# Reading a nanobody's interface with Cas2

The surface covered here is a stretch of arginine-rich helix, the strand beside it and a neighbouring patch of aromatic residues and prolines. It belongs to the CRISPR-associated endoribonuclease Cas2 from Aquificota, and the binder is a 122-residue nanobody.

Target: MKYVVAYDISETPVRVKVSRLLSRYGFRIQLSVFYLPDISEAEVDALYRNIKKLVNPRTDRVFFYPIQQVDIFEGYPFESPEVLLL

Starting nanobody: QVQLQESGGGLVQAGGSLRLSCAASGTTFDIEQMGWYRQAPGKERELVAGIAGLKVALYADSVKGRFTISRDNAKNTVYLQMNSLKPEDTAVYYCAVSALSRGGDDYVYDYWGQGTQVTVSS

Predicted complex (target, then binder):
């Protein structure tokens, strides 16, 4: 099964812990987005439960998107730090 | 800072095999994912294979079934086993890693090796 997991987590220590869990099963494709190219339903279920224990539902958002494929694989790994022009 | 050293390139006949190695050193970072890119003359650099965790791998369609990526986390080393090599596999192969800072921030830094030449003769 293929998933994209995107998150918006307020506390940096929690955000780092979540990214470490996700990096066991997939690739960081954007700063807060992981592509999980080959994960079982049981693994997704366990991953969801472990992340749920770490996050604060009042401030944090984590979404698991089942997908068919990722067609663009440009920028892995990052060639330079991302620059935010806001 | 992370430094990368590729090895294992060279000249091989079509149908032959090579194994590339890339060792990462100087780690004050958590290495999240490692991979191999290649660039042939006159072409853009392309992803060949990537690995996350111990065994989660991705391959370019052109190498799927012929190449195998693996890593040894104890040695911070990634390998690319290249079988059934074709002349179109001729390129400079670059090791690349993405590393997460351990300093309490969540910066991700990219590091590149110097490249190793692979030449496949027909």
């Amino acid at each position: 099964m293929k998933y994209v997991v995107a998150y918006d987590i307020s506390e940096t220590p929690v955000r780092v812990k979540v990214s470490r869990l996700l990096s066991r099963y997939g690739f960081r494709i954007q700063l807060s987005v992981f592509y999980l190219p080959d994960i079982s339903e049981a693994e997704v279920d366990a991953l969801y439960r472990n992340i749920k224990k770490l996050v604060n539902p009042r401030t944090d958002r984590v979404f698991f998107y089942p997908i068919q494929q990722v067609d663009i694989f440009e920028g892995y790994p990052f060639e330079s730090p991302e620059v935010l022009l806001l | 800072q992370v430094q990368l050293q590729e090895s294992g390139g060279g000249l091989v006949q079509a149908g032959g095999s090579l194994r590339l190695s890339c060792a990462a050193s100087g780690t004050t970072f958590d290495i999240e994912q490692m991979g191999w890119y290649r660039q042939a003359p006159g072409k853009e650099r392309e992803l060949v294979a990537g690995i996350a965790g111990l065994k989660v791998a991705l391959y370019a369609d052109s190498v799927k079934g012929r190449f195998t990526i693996s890593r040894d986390n104890a040695k911070n080393t990634v390998y690319l086993q290249m079988n059934s090599l074709k002349p179109e596999d001729t390129a400079v192969y670059y090791c690349a890693v993405s590393a997460l800072s351990r300093g309490g921030d969540d910066y991700v830094y990219d590091y590149w090796g110097q490249g190793t030449q692979v030449t496949v003769s027909s």

Residues are numbered sequentially along each chain, not by an antibody scheme. All structures and binding changes are computed predictions, not measurements. Each variant mutates the parent sequence, meaning the best nanobody so far.

## Around the target's Phe27

Would dropping G50D from the panel mean missing a better binder? No, predicted binding collapses. Gly50 in CDR2 only grazes the target's Phe27, and with aspartate no reliable pose emerges. There is probably little room for a charged side chain beside that ring.

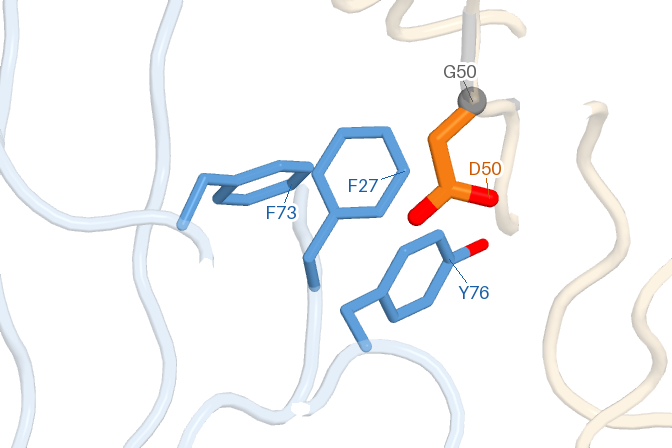
G50D near target Phe27, Phe73 and Tyr76, with the old side chain gray, the new one orange and target residues blue. Only one of the repeated predictions is pictured each time, with dashes for its possible hydrogen bonds; the discussion ignores those that don't recur across predictions.

Does D30G with L58A help, hurt or do neither? It hurts predicted binding. Asp30 in CDR1 loses its salt bridge to target Arg20. Leu58 in CDR2 rests against target Phe27, Tyr35 and Pro37, whereas alanine reaches only Phe27. The pose shifts, and either loss could be responsible.

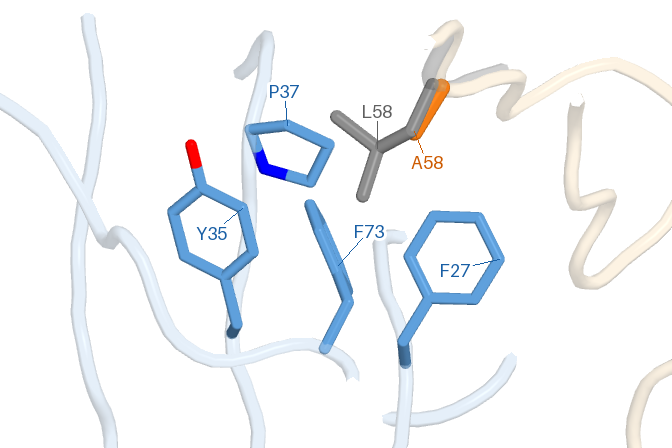
L58A beside target Phe27, Tyr35 and Pro37.

Does V56P outperform the parent sequence? No, it is predicted to fall far behind. Val56 in CDR2 lies against target Tyr25 and Pro37, but the proline variant has no dependable pose. Proline restricts the backbone and removes its amide hydrogen, which may distort the loop.

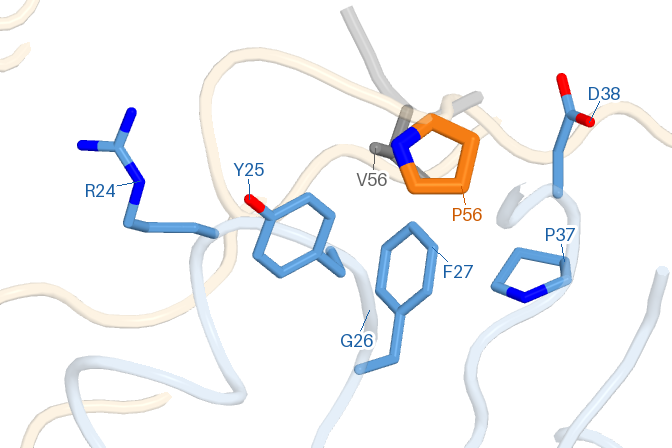
V56P near target Tyr25, Phe27 and Pro37.

## Across the three binding loops

Is a better binder lost by skipping E32L, Q33N, V108T and D110Y together? No, predicted binding is about the same. In CDR1, Leu32 trades a salt bridge with target Arg28 for contact with Ser23, and Asn33 hydrogen-bonds to the target backbone at Gly26 instead of Arg28. In CDR3, Thr108 hydrogen-bonds to Arg28 where valine packed, and position 110 moves from target Pro77 to Val83. Gains and losses seem to cancel in a shifted pose.

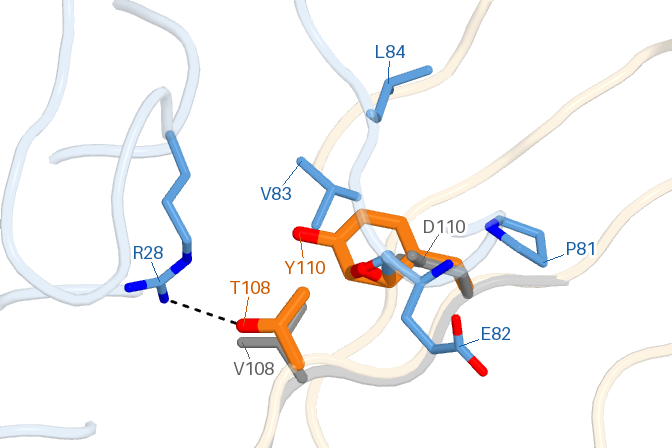
D110Y and V108T with target Arg28, Pro81 and Val83.

How does the combination E32T, V56E, L58D and Y109W rate? It hurts badly in the prediction, leaving no credible pose. It removes the Glu32 salt bridge and puts acids at two nonpolar contacts, while CDR3's Tyr109 had no stable contact to lose. Burying those charges is plausibly costly, though no mutation is isolated.

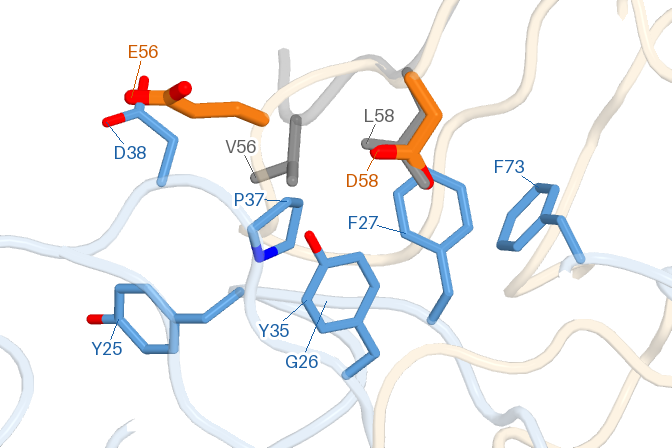
L58D and V56E near target Tyr25, Phe27 and Pro37.

Is E32D with D110V an advance on the parent sequence? No, it is predicted to underperform. Asp32 still pairs with target Arg28, but Val110 leaves Pro77 and only brushes Ser80 and Val83. The binder shifts, gaining a salt bridge to target Arg15 but losing one to Arg20 and Gly53's backbone bond to Ser23.

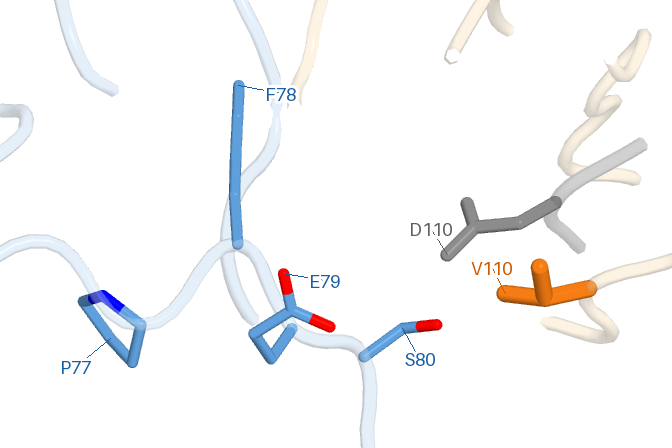
D110V beside target Pro77, Phe78 and Ser80.

Would discarding the variant with G53E, L58R, V97L and V108L forfeit a better binder? No, predicted binding drops steeply. Glu53 in CDR2 replaces the backbone bond to target Ser23 with a salt bridge to Arg20, and Arg58 keeps only Phe27 of leucine's three partners. Leu108 adds target Tyr76, while position 97 in CDR3 stays out of contact. The new contacts apparently cannot compensate for a disturbed CDR2.

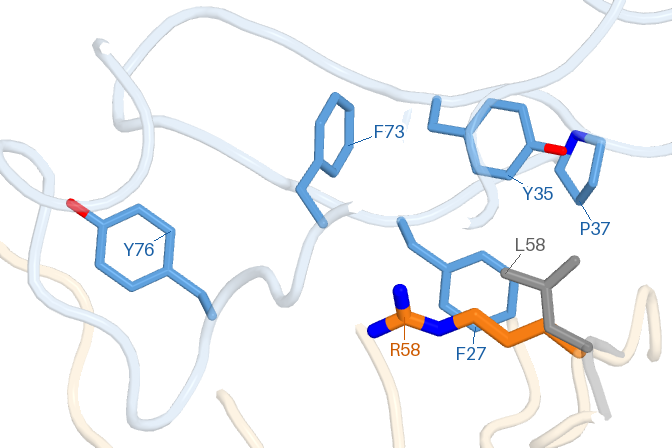
L58R near target Phe27, Tyr35 and Pro37.

## The end of the target's helix and its neighbours

Is K55G helpful, harmful or neutral? It helps predicted binding and becomes the parent sequence. Neither residue at this CDR2 position holds a contact, but neighbouring Leu54 gains a backbone hydrogen bond to target Arg24 and packs against Arg24 and Tyr25. Glycine may let the loop settle closer, and it also removes a positive charge near a basic surface.

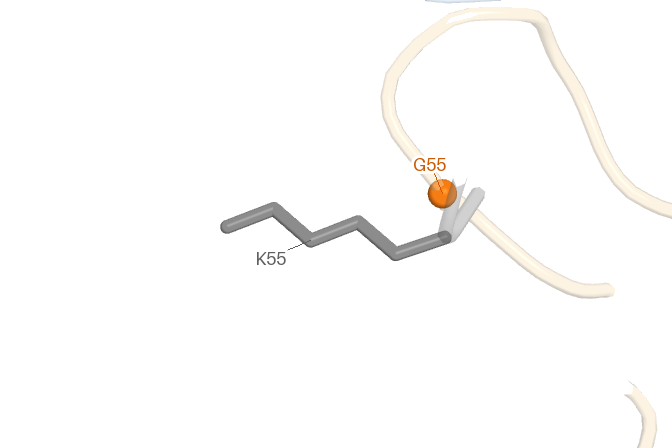
K55G, with no target residue close enough to draw.

Does D105S beat the parent sequence? No, the prediction puts them level, so Asp105 stays. Both side chains at this CDR3 position merely skim target Thr12, which suggests little is at stake.

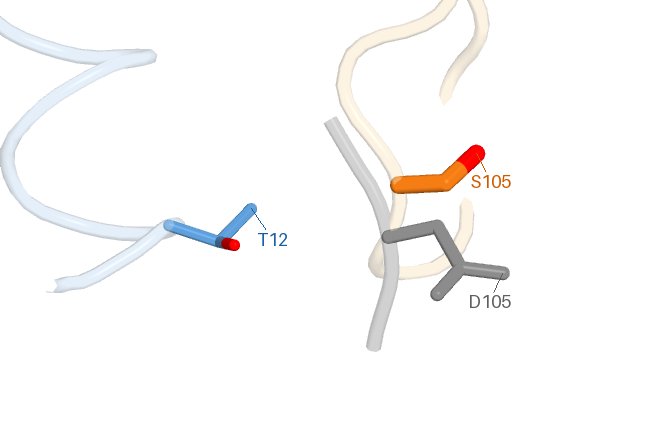
D105S beside target Thr12.

Would leaving out A52S, G53T, V97T and L100R mean missing a better binder? Yes, this set is predicted to bind better, and all four carry forward. Where CDR2's Ala52 packed against target Gly26 and Phe27, serine touches Tyr25 and hydrogen-bonds to the Arg24 backbone. Thr53 keeps the backbone bond to target Ser23 and adds another. Small hydroxyl side chains suit the exposed carbonyls at a helix end.

In CDR3, Thr97 makes no contact, while Arg100 packs against target Val16 and bonds to Ser19, both of which leucine only grazed, despite lying near the like-charged Arg28. Credit cannot be divided among the four.

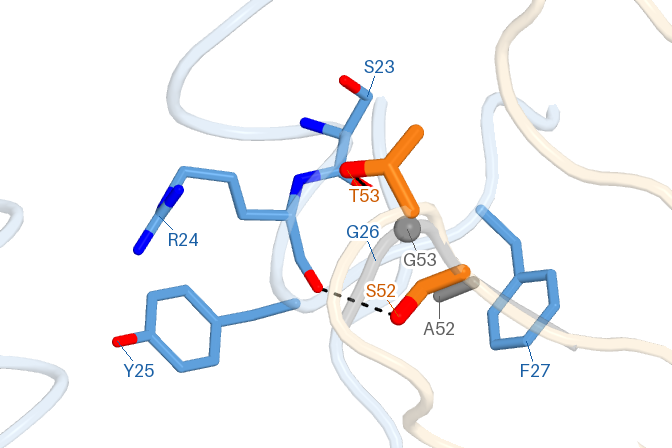
A52S and G53T along target Ser23, Arg24 and Tyr25.

What is the effect of S52M, L54Y, V56Y and D106Q together? Predicted binding suffers greatly, and no trustworthy pose remains. Three larger side chains enter the CDR2 loop that hugs target Arg24 and Tyr25, and CDR3 gives up the charge that pairs Asp106 with Arg15. Crowding is a likely contributor.

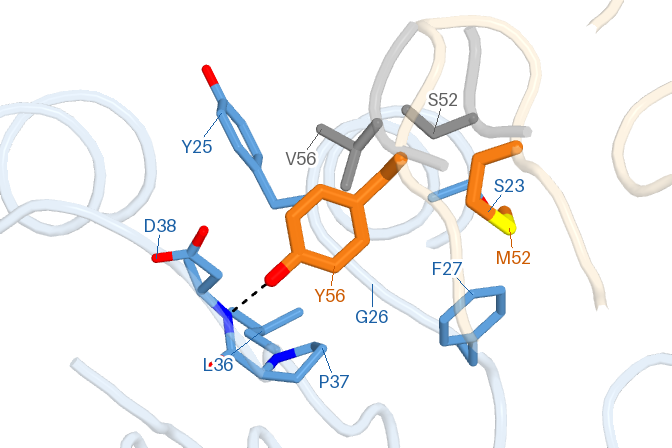
V56Y and S52M near target Tyr25, Phe27 and Pro37.

Does the variant with I51L, T53E, R100Y and G104M surpass the parent sequence? No, it is predicted to be much weaker. Glu53 keeps the backbone-to-backbone bond with target Ser23 but loses threonine's extra one. Tyr100 abandons target Val16 and Ser19 for Arg20, Met104 in CDR3 reaches Pro13, and Leu51 in CDR2 grazes Phe27 as isoleucine did. The lost hydrogen bonds may outweigh the added packing.

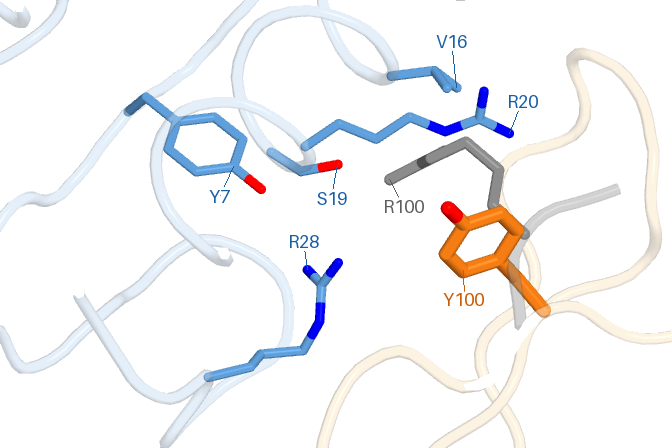
R100Y among target Val16, Ser19 and Arg20.

## From the central strand to the Phe78 loop

Would omitting Q33Y cost a better binder? No, predicted binding declines sharply. Gln33 packs against target Phe27 and Arg28 and hydrogen-bonds to the Arg28 backbone, whereas tyrosine keeps only Phe27. The Glu32 salt bridge and Thr53's backbone bond also vanish. A compact amide seems to fit here, consistent with asparagine being tolerated earlier.

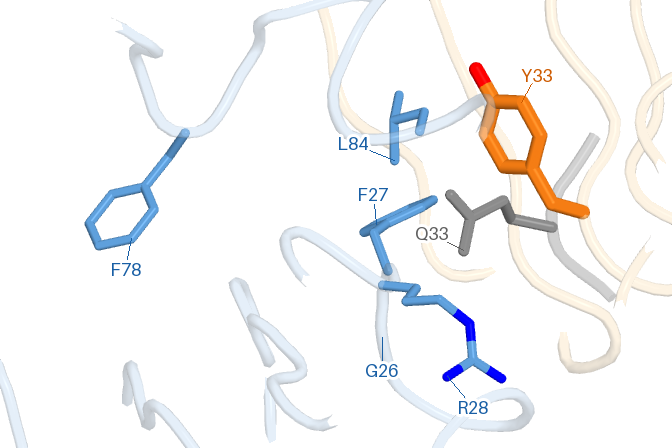
Q33Y beside target Phe27 and Arg28.

Does S52L with T53S help, hurt or change nothing? It hurts predicted binding considerably. Leu52 packs along target Tyr25, Gly26 and Phe27 but cannot make serine's hydrogen bond, and Ser53 loses hold of target Ser23. Leu54's backbone bond goes too, suggesting that added bulk pries the loop away.

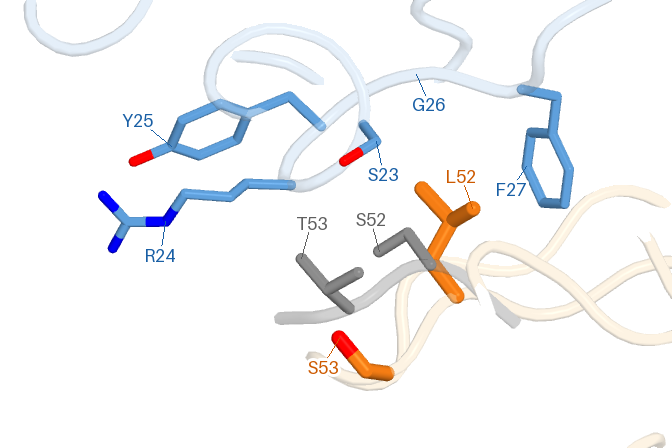
S52L and T53S near target Ser23, Arg24 and Phe27.

Does L54G with S98T outperform the parent sequence? Yes, it is predicted to, and both mutations are retained. Gly54 gives up leucine's packing but keeps the backbone bond to target Arg24. In CDR3, Thr98 reaches target Phe78, which serine did not, and Asp110 also settles against that ring as the pose shifts. Threonine's extra methyl group may help, though neither mutation is tested alone.

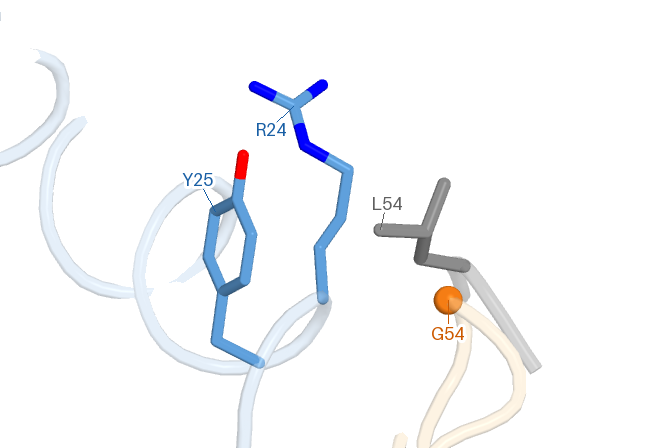
L54G beside target Arg24 and Tyr25.

Would passing over T53Q, G55D, T98I and R100D sacrifice a better binder? No, predicted binding falls a long way. Ile98 spreads across target Tyr76, Pro77 and Phe78, and Asp100 exchanges Val16 packing for a salt bridge with Arg28. However, Gln53 loses threonine's hydrogen bonds, Asp55 finds no partner, and Asp30 separates from target Arg20. Attractive local contacts seem unable to offset those losses.

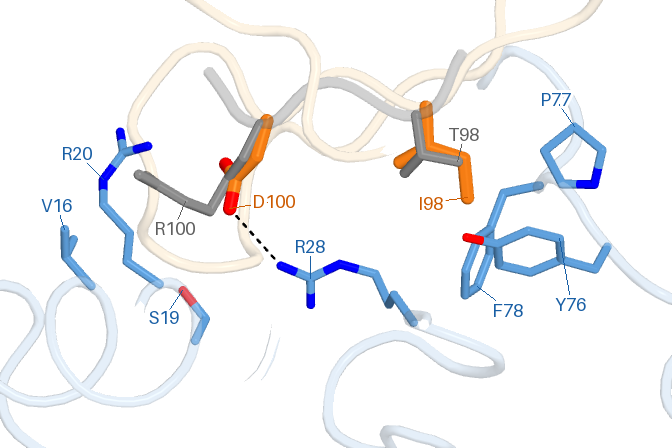
R100D and T98I with target Val16, Arg28 and Phe78.

How do D30E, E32D, G55L and D110G rate together? They hurt predicted binding. Glu30 preserves the salt bridge to target Arg20, but Asp32 leaves Arg28 for Ser23, and Leu55 makes no contact. Gly110 loses aspartate's packing against target Pro77 and Phe78 and its bond to the Phe78 backbone. Thr53 sheds hydrogen bonds too, so the cost is probably shared.

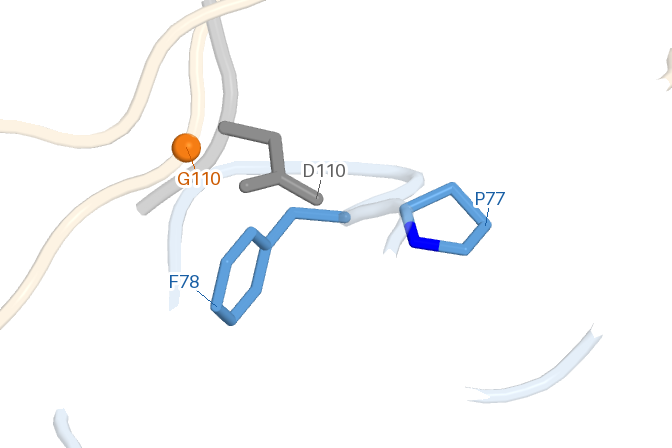
D110G beside target Pro77 and Phe78.

Is the variant with E32L, T98S, R100L and D110Y better than the parent sequence? No, it is predicted to be far worse. Leu32 loses the salt bridge to target Arg28, Ser98 loses Phe78, Leu100 moves from Val16 to Arg28, and Tyr110 leaves Pro77 and Phe78 for Leu84. E32L and D110Y also appear in the earlier neutral variant, so their effect may depend on the surrounding sequence.

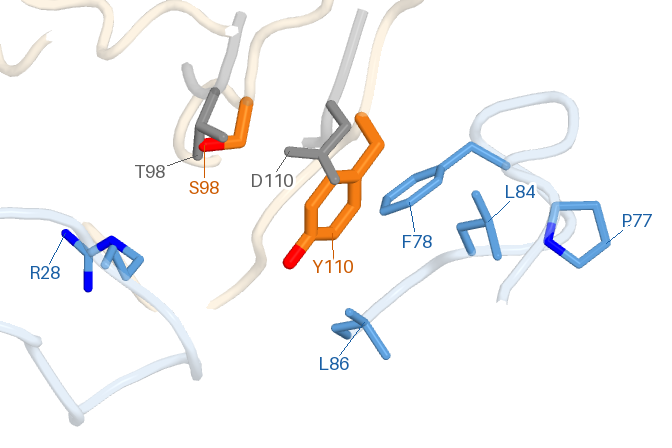
D110Y and T98S near target Pro77, Phe78 and Leu84.

## The whole interface

The best design carries A52S, G53T, L54G, K55G, V97T, S98T and L100R. It is predicted to bind far better than the starting nanobody, with a confidently modelled interface.

Final nanobody: QVQLQESGGGLVQAGGSLRLSCAASGTTFDIEQMGWYRQAPGKERELVAGISTGGVALYADSVKGRFTISRDNAKNTVYLQMNSLKPEDTAVYYCATTARSRGGDDYVYDYWGQGTQVTVSS

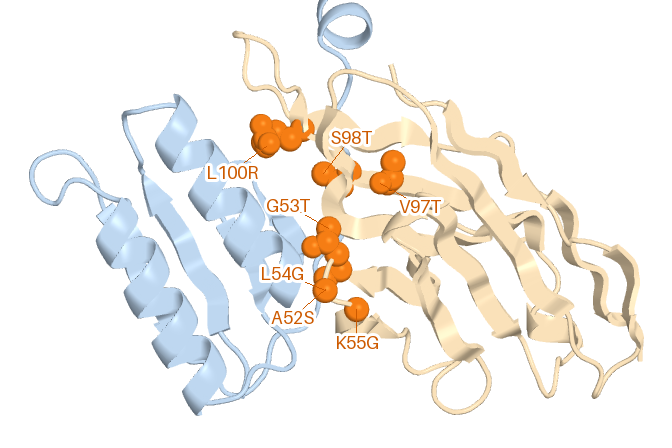
The final complex, with the target pale blue, the binder pale orange and side chains that differ from the start as orange spheres.

The predictions favor a compact CDR2 against the target backbone at Ser23 and Arg24, with small hydroxyl side chains at binder positions 52 and 53 and glycines at 54 and 55. Nonpolar Val56 and Leu58 cover target Tyr25, Pro37 and Phe27, and an amide at binder position 33 bonds to the backbone beside Phe27. Acids at binder positions 30, 32 and 106 meet target Arg20, Arg28 and Arg15. In CDR3, Thr98, Val108 and Asp110 gather around target Phe78, while Arg100 rests on Val16.

The single mutations argue against aspartate at binder position 50, proline at 56 and tyrosine at 33. Less directly, the combinations argue against bulk at 52, charges at 56 and 58, and gaining salt bridges or packing at the expense of hydrogen bonds to the target's backbone.